Fitting a nanobody to a helical surface of NusB

A surface that mixes oily side chains with polar ones poses a chemical problem: a binder must cover the hydrophobic patches without stranding polar groups away from water. This site on NusB, a transcription antitermination protein from Gammaproteobacteria, presented such a mixture, mostly along helices. All structures and binding outcomes here were computed, and none was measured.

Target sequence: MSNPRRQARRLAMQGLYQIQITGYESDGVLKQFLSGEYIGNADIPYFKELLTNVDKEESSLWKLVEPFLDRPVREIDPVERAILLIGSYEMAHRLDIPFRVVIAEGIELAKEFGAAESYRYVNSILDALKSYRDSDN

Starting nanobody: EVQLVESGGGVVQPGGSLRLSCAASGFTISYYDMYWYRQAAGIERELIASIFWFGITAYVDSVKGRFTISRDNSENTMYLQMNSLRAEDTGLYYCAASRYISGGRLYYWGQGTLVTVSS

Numbering ran sequentially along each chain, without an antibody scheme, and residues belong to the binder unless marked as the target's. Each variant was compared with the baseline, the best design up to that point.

The first variant, W53L+F54W, changed two aromatic residues in the CDR2 loop. Both had rested against target Y17 and F113, and F54 also met target Q14. It was predicted to bind worse and was dropped. W54 kept the same partners, but L53 made no steady contact, F52 left target T22, and T57 lost a hydrogen bond to target Y38. Leucine may have been too small to stand in for tryptophan, or the larger ring at 54 may have shifted the loop.

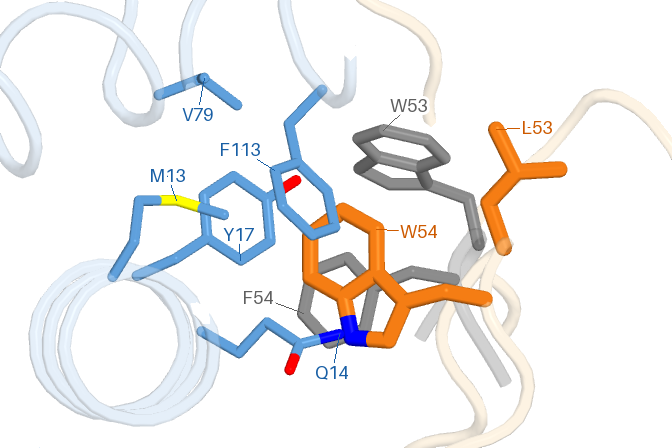
W53L+F54W near target Q14, Y17 and F113, with old side chains gray, new ones orange and target residues blue. Each close-up shows one of several predicted models, with close polar atoms joined by dashes; some don't hold up in repeat predictions, and the text doesn't count them.

F54L+Y59F replaced the same F54 ring along with Y59, which only grazed target Y24 and Q32. The computed verdict was much weaker binding. No reliable binding arrangement emerged, so a need for the ring at 54 could only be suspected.

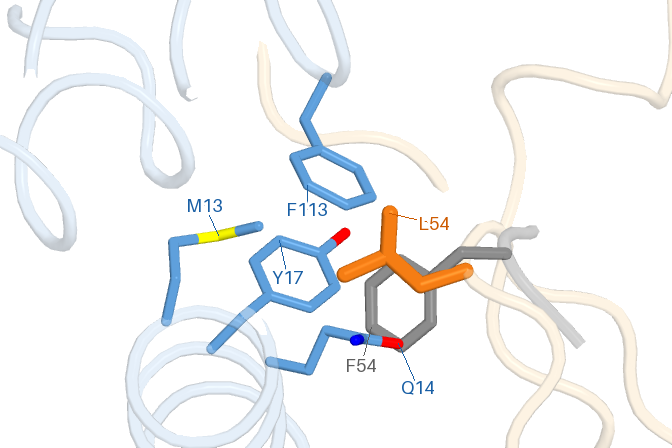
F54L beside target Q14, Y17 and F113.

In Y35I+A58Y, the outgoing Y35 of CDR1 had covered target I21, and A58 of CDR2 had sat against target Q18. Predicted affinity went down. Y58 reached target T22, Y24, V29 and Q32, and Y100 gained a hydrogen bond to the backbone of target E75. However, I35 scarcely reached target I21, and F52 left target T22. Those losses may have outweighed the additions.

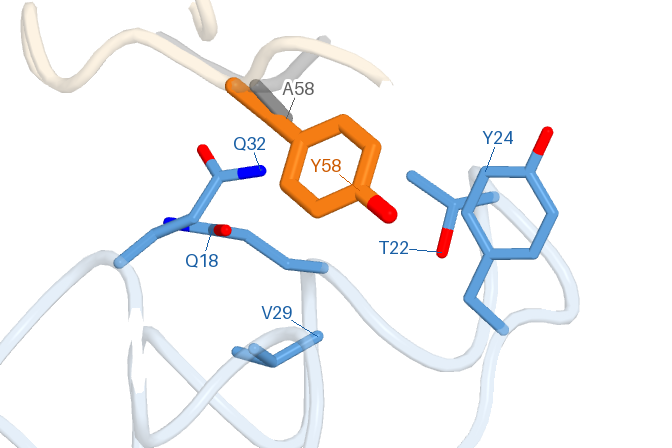
A58Y among target Q18, T22, Y24, V29 and Q32.

F54Q+A58L exchanged the ring lying on target Q14, Y17 and F113 and the methyl group beside target Q18. Modelled affinity declined sharply. L58 spread across target Q18, T22, V29 and Q32, while Q54 only brushed target Q14 and F113. A polar amide probably could not reproduce the ring's packing.

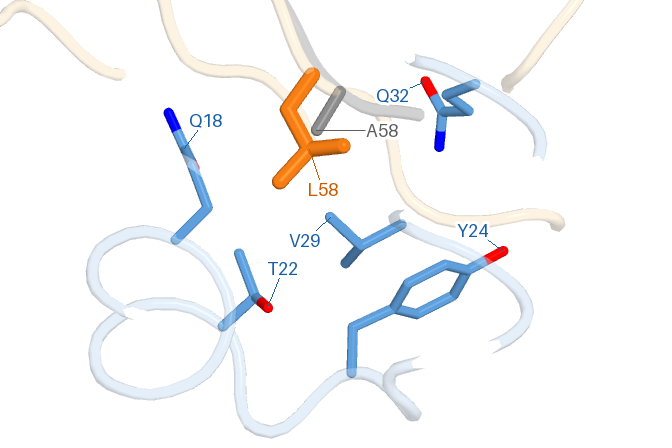
A58L among target Q18, T22, Y24, V29 and Q32.

D33Q+G55N altered a CDR1 aspartate hydrogen-bonded to target Y17 and a CDR2 glycine that skimmed target Y38. This variant was predicted to be far looser than the baseline and could not be placed with confidence. The longer glutamine may have spoiled the hydrogen bond, or the loop may have needed glycine's backbone freedom.

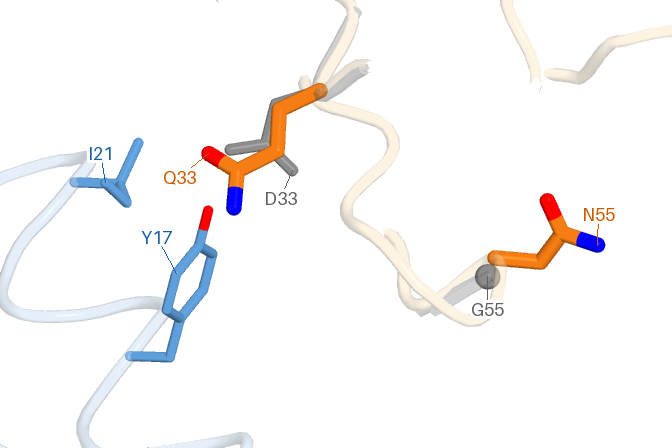
D33Q+G55N laid onto the baseline's pose, with target Y17 and I21.

F54K+Y59N returned to the ring against target Q14, Y17 and F113 and the tyrosine near target Y24 and Q32. It was dropped, with much worse predicted binding. Its position on NusB was uncertain, though burying a charged lysine against aromatic rings would plausibly be costly.

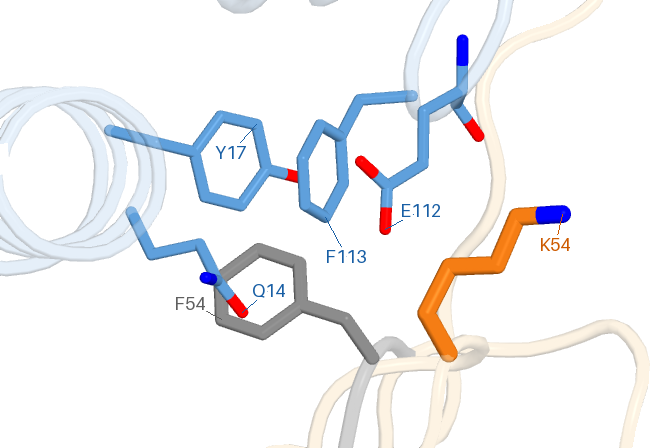
F54K beside target Q14, Y17, E112 and F113.

A58T+R105V replaced the alanine on target Q18 and a CDR3 arginine in glancing contact with target I21. Computed binding worsened. T58 met target Y24 and Q32 instead, and V105 had no lasting partner. Either the shifted packing or the shorter reach at 105 could have been responsible.

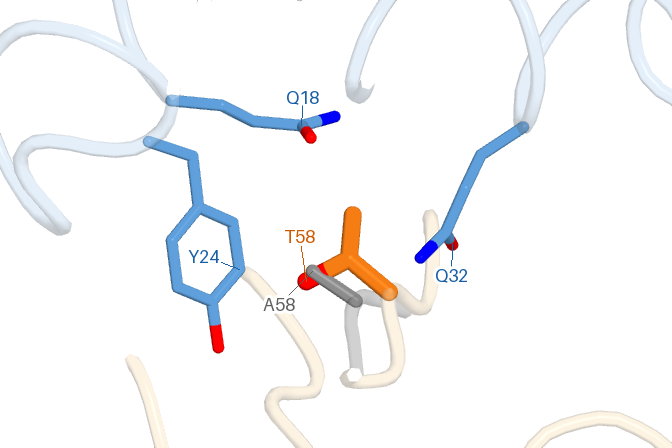
A58T near target Q18, Y24 and Q32.

Y100F+R105H lay wholly in CDR3, where Y100 had leaned on target I21 and P78 and R105 had grazed target I21. Predicted affinity went up, and this variant became the baseline. F100 lay along target E75, I76, D77 and P78, while H105 settled on target I21. Removing the hydroxyl perhaps let the ring find a better seat as histidine took over its former contact.

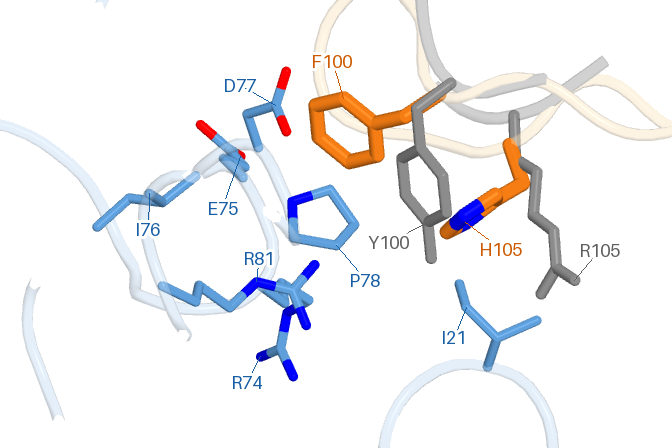
Y100F+R105H with target I21 and the stretch from E75 to P78.

S50T+H105W then changed that histidine on target I21 and a CDR2 serine at the edge of target T22. Modelled affinity improved, and both replacements were carried forward. W105 bridged target I21 and P78, T50 remained marginal, and F52 lost contact with target T22. The broad indole ring offered the likelier explanation, although the two replacements were not tested separately.

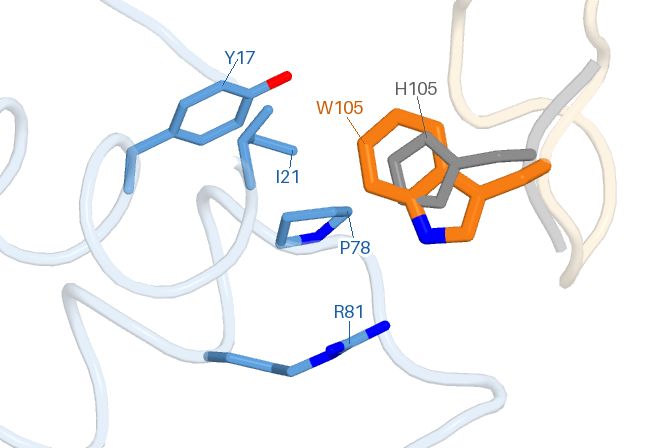
H105W near target Y17, I21, P78 and R81.

Y31G+I101S involved residues in CDR1 and CDR3 that had no steady hold on NusB. The prediction was looser binding than the baseline. Neither new residue made a steady contact, so the interface did not explain the result. The original side chains may have supported the shapes of their loops.

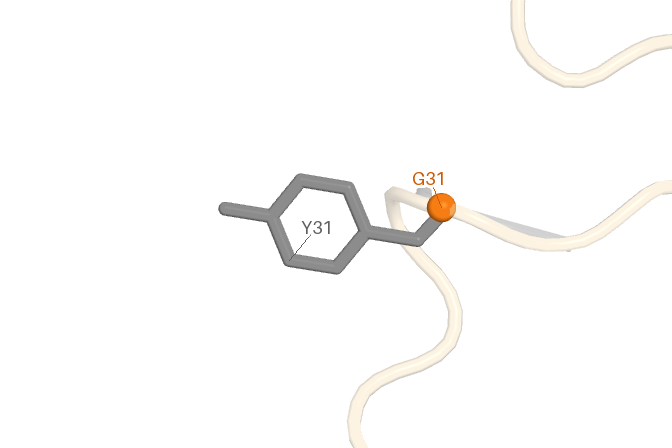
Y31G, with no target residue close enough to be drawn.

A58Y+F100L replaced an alanine that by then only skirted target Q18, Y24 and Q32, together with the ring along target E75 to P78. Expected to bind much worse, the variant was discarded. It gave no trustworthy complex. Leucine may have covered too little of that stretch, or tyrosine may have crowded CDR2.

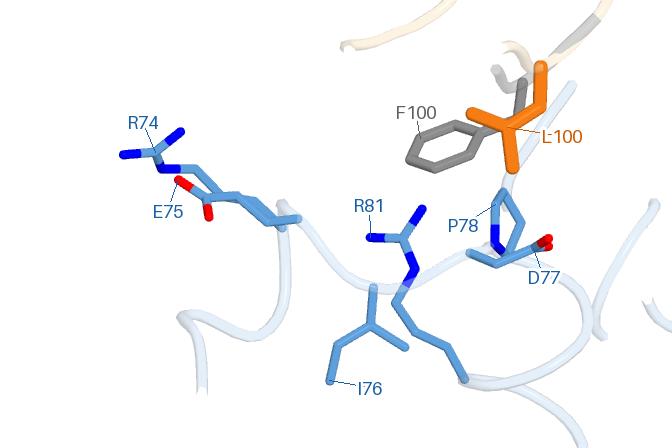
F100L beside target E75, I76, D77 and P78.

I56F+F100Y changed the CDR2 isoleucine nestled against target Q14, F33 and Y38, and restored the hydroxyl to the ring along target E75 to P78. Computed binding worsened greatly. Yet F56 kept its partners and added target L11, and Y100 hydrogen-bonded to the backbone of target E75. The contacts did not account for the decline, though crowding at 56 or the cost of stripping water from the hydroxyl might have.

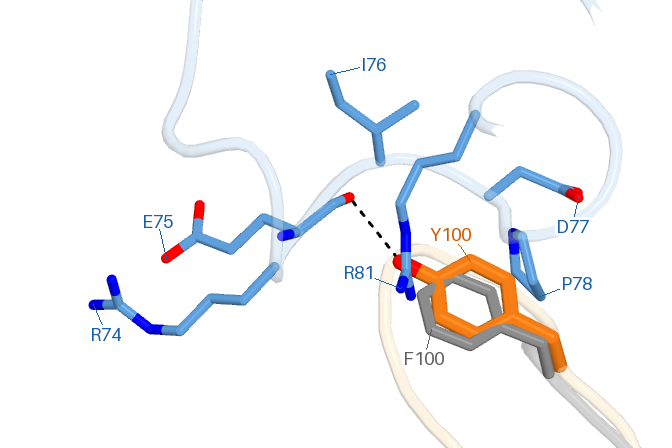
F100Y beside target E75, I76, D77 and P78.

In F52M+I56E, the old CDR2 phenylalanine had covered target Y17, Q18 and I21, and the isoleucine had met target Q14, F33 and Y38. Predicted affinity fell steeply, and no dependable pose was found. A carboxylate facing aromatic rings was a plausible cause, though methionine could have contributed.

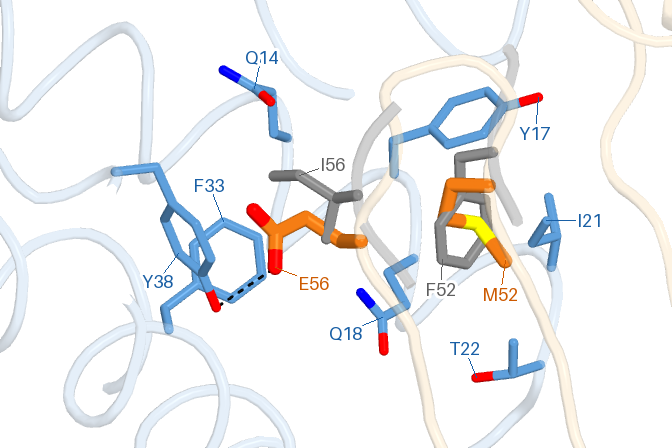
F52M+I56E among target Y17, Q18, I21, F33 and Y38.

Y35Q+T50R replaced the tyrosine on target I21 and the threonine just reaching target T22. Modelled affinity declined markedly. R50 contacted target I21, but Q35 had no stable partner, I56 left target Q14, and T57 lost its hydrogen bonds to target Y38. The long arginine may have displaced CDR2, compounding the loss of the ring.

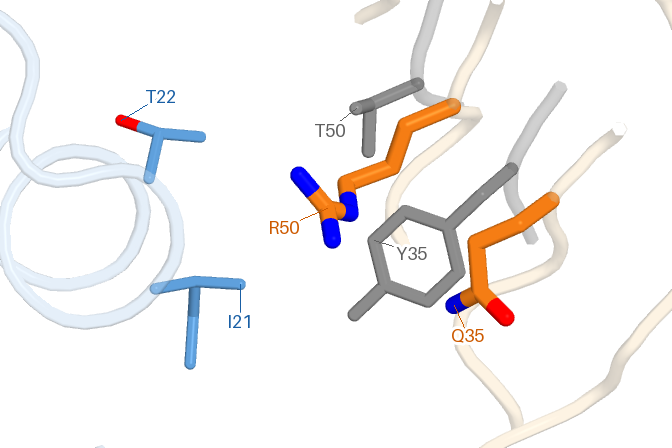
Y35Q+T50R near target I21 and T22.

W53F+I56T shrank both the tryptophan on target Y17 and F113 and the isoleucine on target Q14, F33 and Y38. Predicted binding was about level with the baseline, which stayed in place. F53 lay against target Y17 and V79. T56 kept target Y38 and hydrogen-bonded to target Q18, while T57 lost its backbone hydrogen bond to target Y38. Gains and losses appeared to cancel.

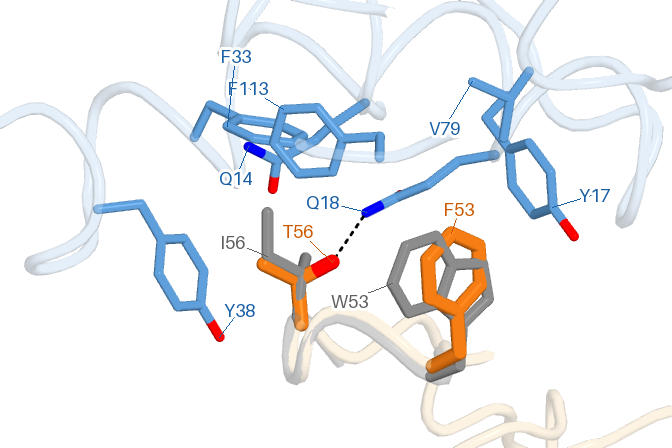
W53F+I56T among target Y17, Q18, Y38, V79 and F113.

F52I+W53F paired the same replacement of the tryptophan on target Y17 and F113 with a change to the ring covering target Y17, Q18 and I21. This variant was predicted to bind better and was kept. I52 retained those partners, F53 met target Y17 and V79, D33 gained target I21, and A58 gained target Y24. Smaller hydrophobic side chains may have let the neighbouring residues sit closer, but neither replacement could be credited alone.

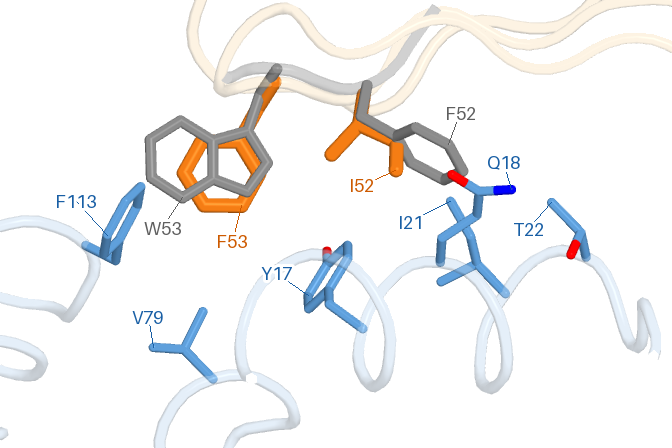
F52I+W53F among target Y17, Q18, I21, V79 and F113.

That variant was the best overall. It carried S50T+F52I+W53F+Y100F+R105W relative to the start and ranked far above it in predicted binding, with a confidently modelled interface.

Final nanobody: EVQLVESGGGVVQPGGSLRLSCAASGFTISYYDMYWYRQAAGIERELIATIIFFGITAYVDSVKGRFTISRDNSENTMYLQMNSLRAEDTGLYYCAASRFISGGWLYYWGQGTLVTVSS

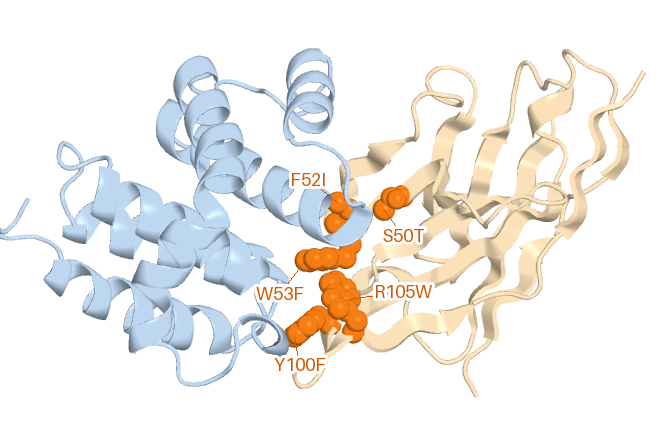
The whole final complex, with NusB pale blue, the nanobody pale orange and side chains that differ from the start as orange spheres.

The predictions favored a binder that surrounded target Y17 and I21 with well-fitted hydrophobic groups. In CDR2 this meant isoleucine at 52 and 56 and phenylalanine at 53 and 54, with a small alanine at 58. In CDR3 it meant phenylalanine at 100 along target E75 to P78, and tryptophan at 105 spanning target I21 and P78. Y35 added cover for target I21, and framework L47 rested on target T22. The polar anchors were D33, hydrogen-bonded to target Y17, and T57, hydrogen-bonded to target Q32 and Y38.

The predictions disfavored every variant that replaced F54 or Y35, enlarged A58, or introduced a charge at 50, 54 or 56, although a neutral threonine at 56 was tolerated alongside W53F. Because replacements came in pairs, these preferences remained inferences. Extra contacts alone did not ensure better predicted binding, and trimming loop residues away from the interface was not necessarily harmless.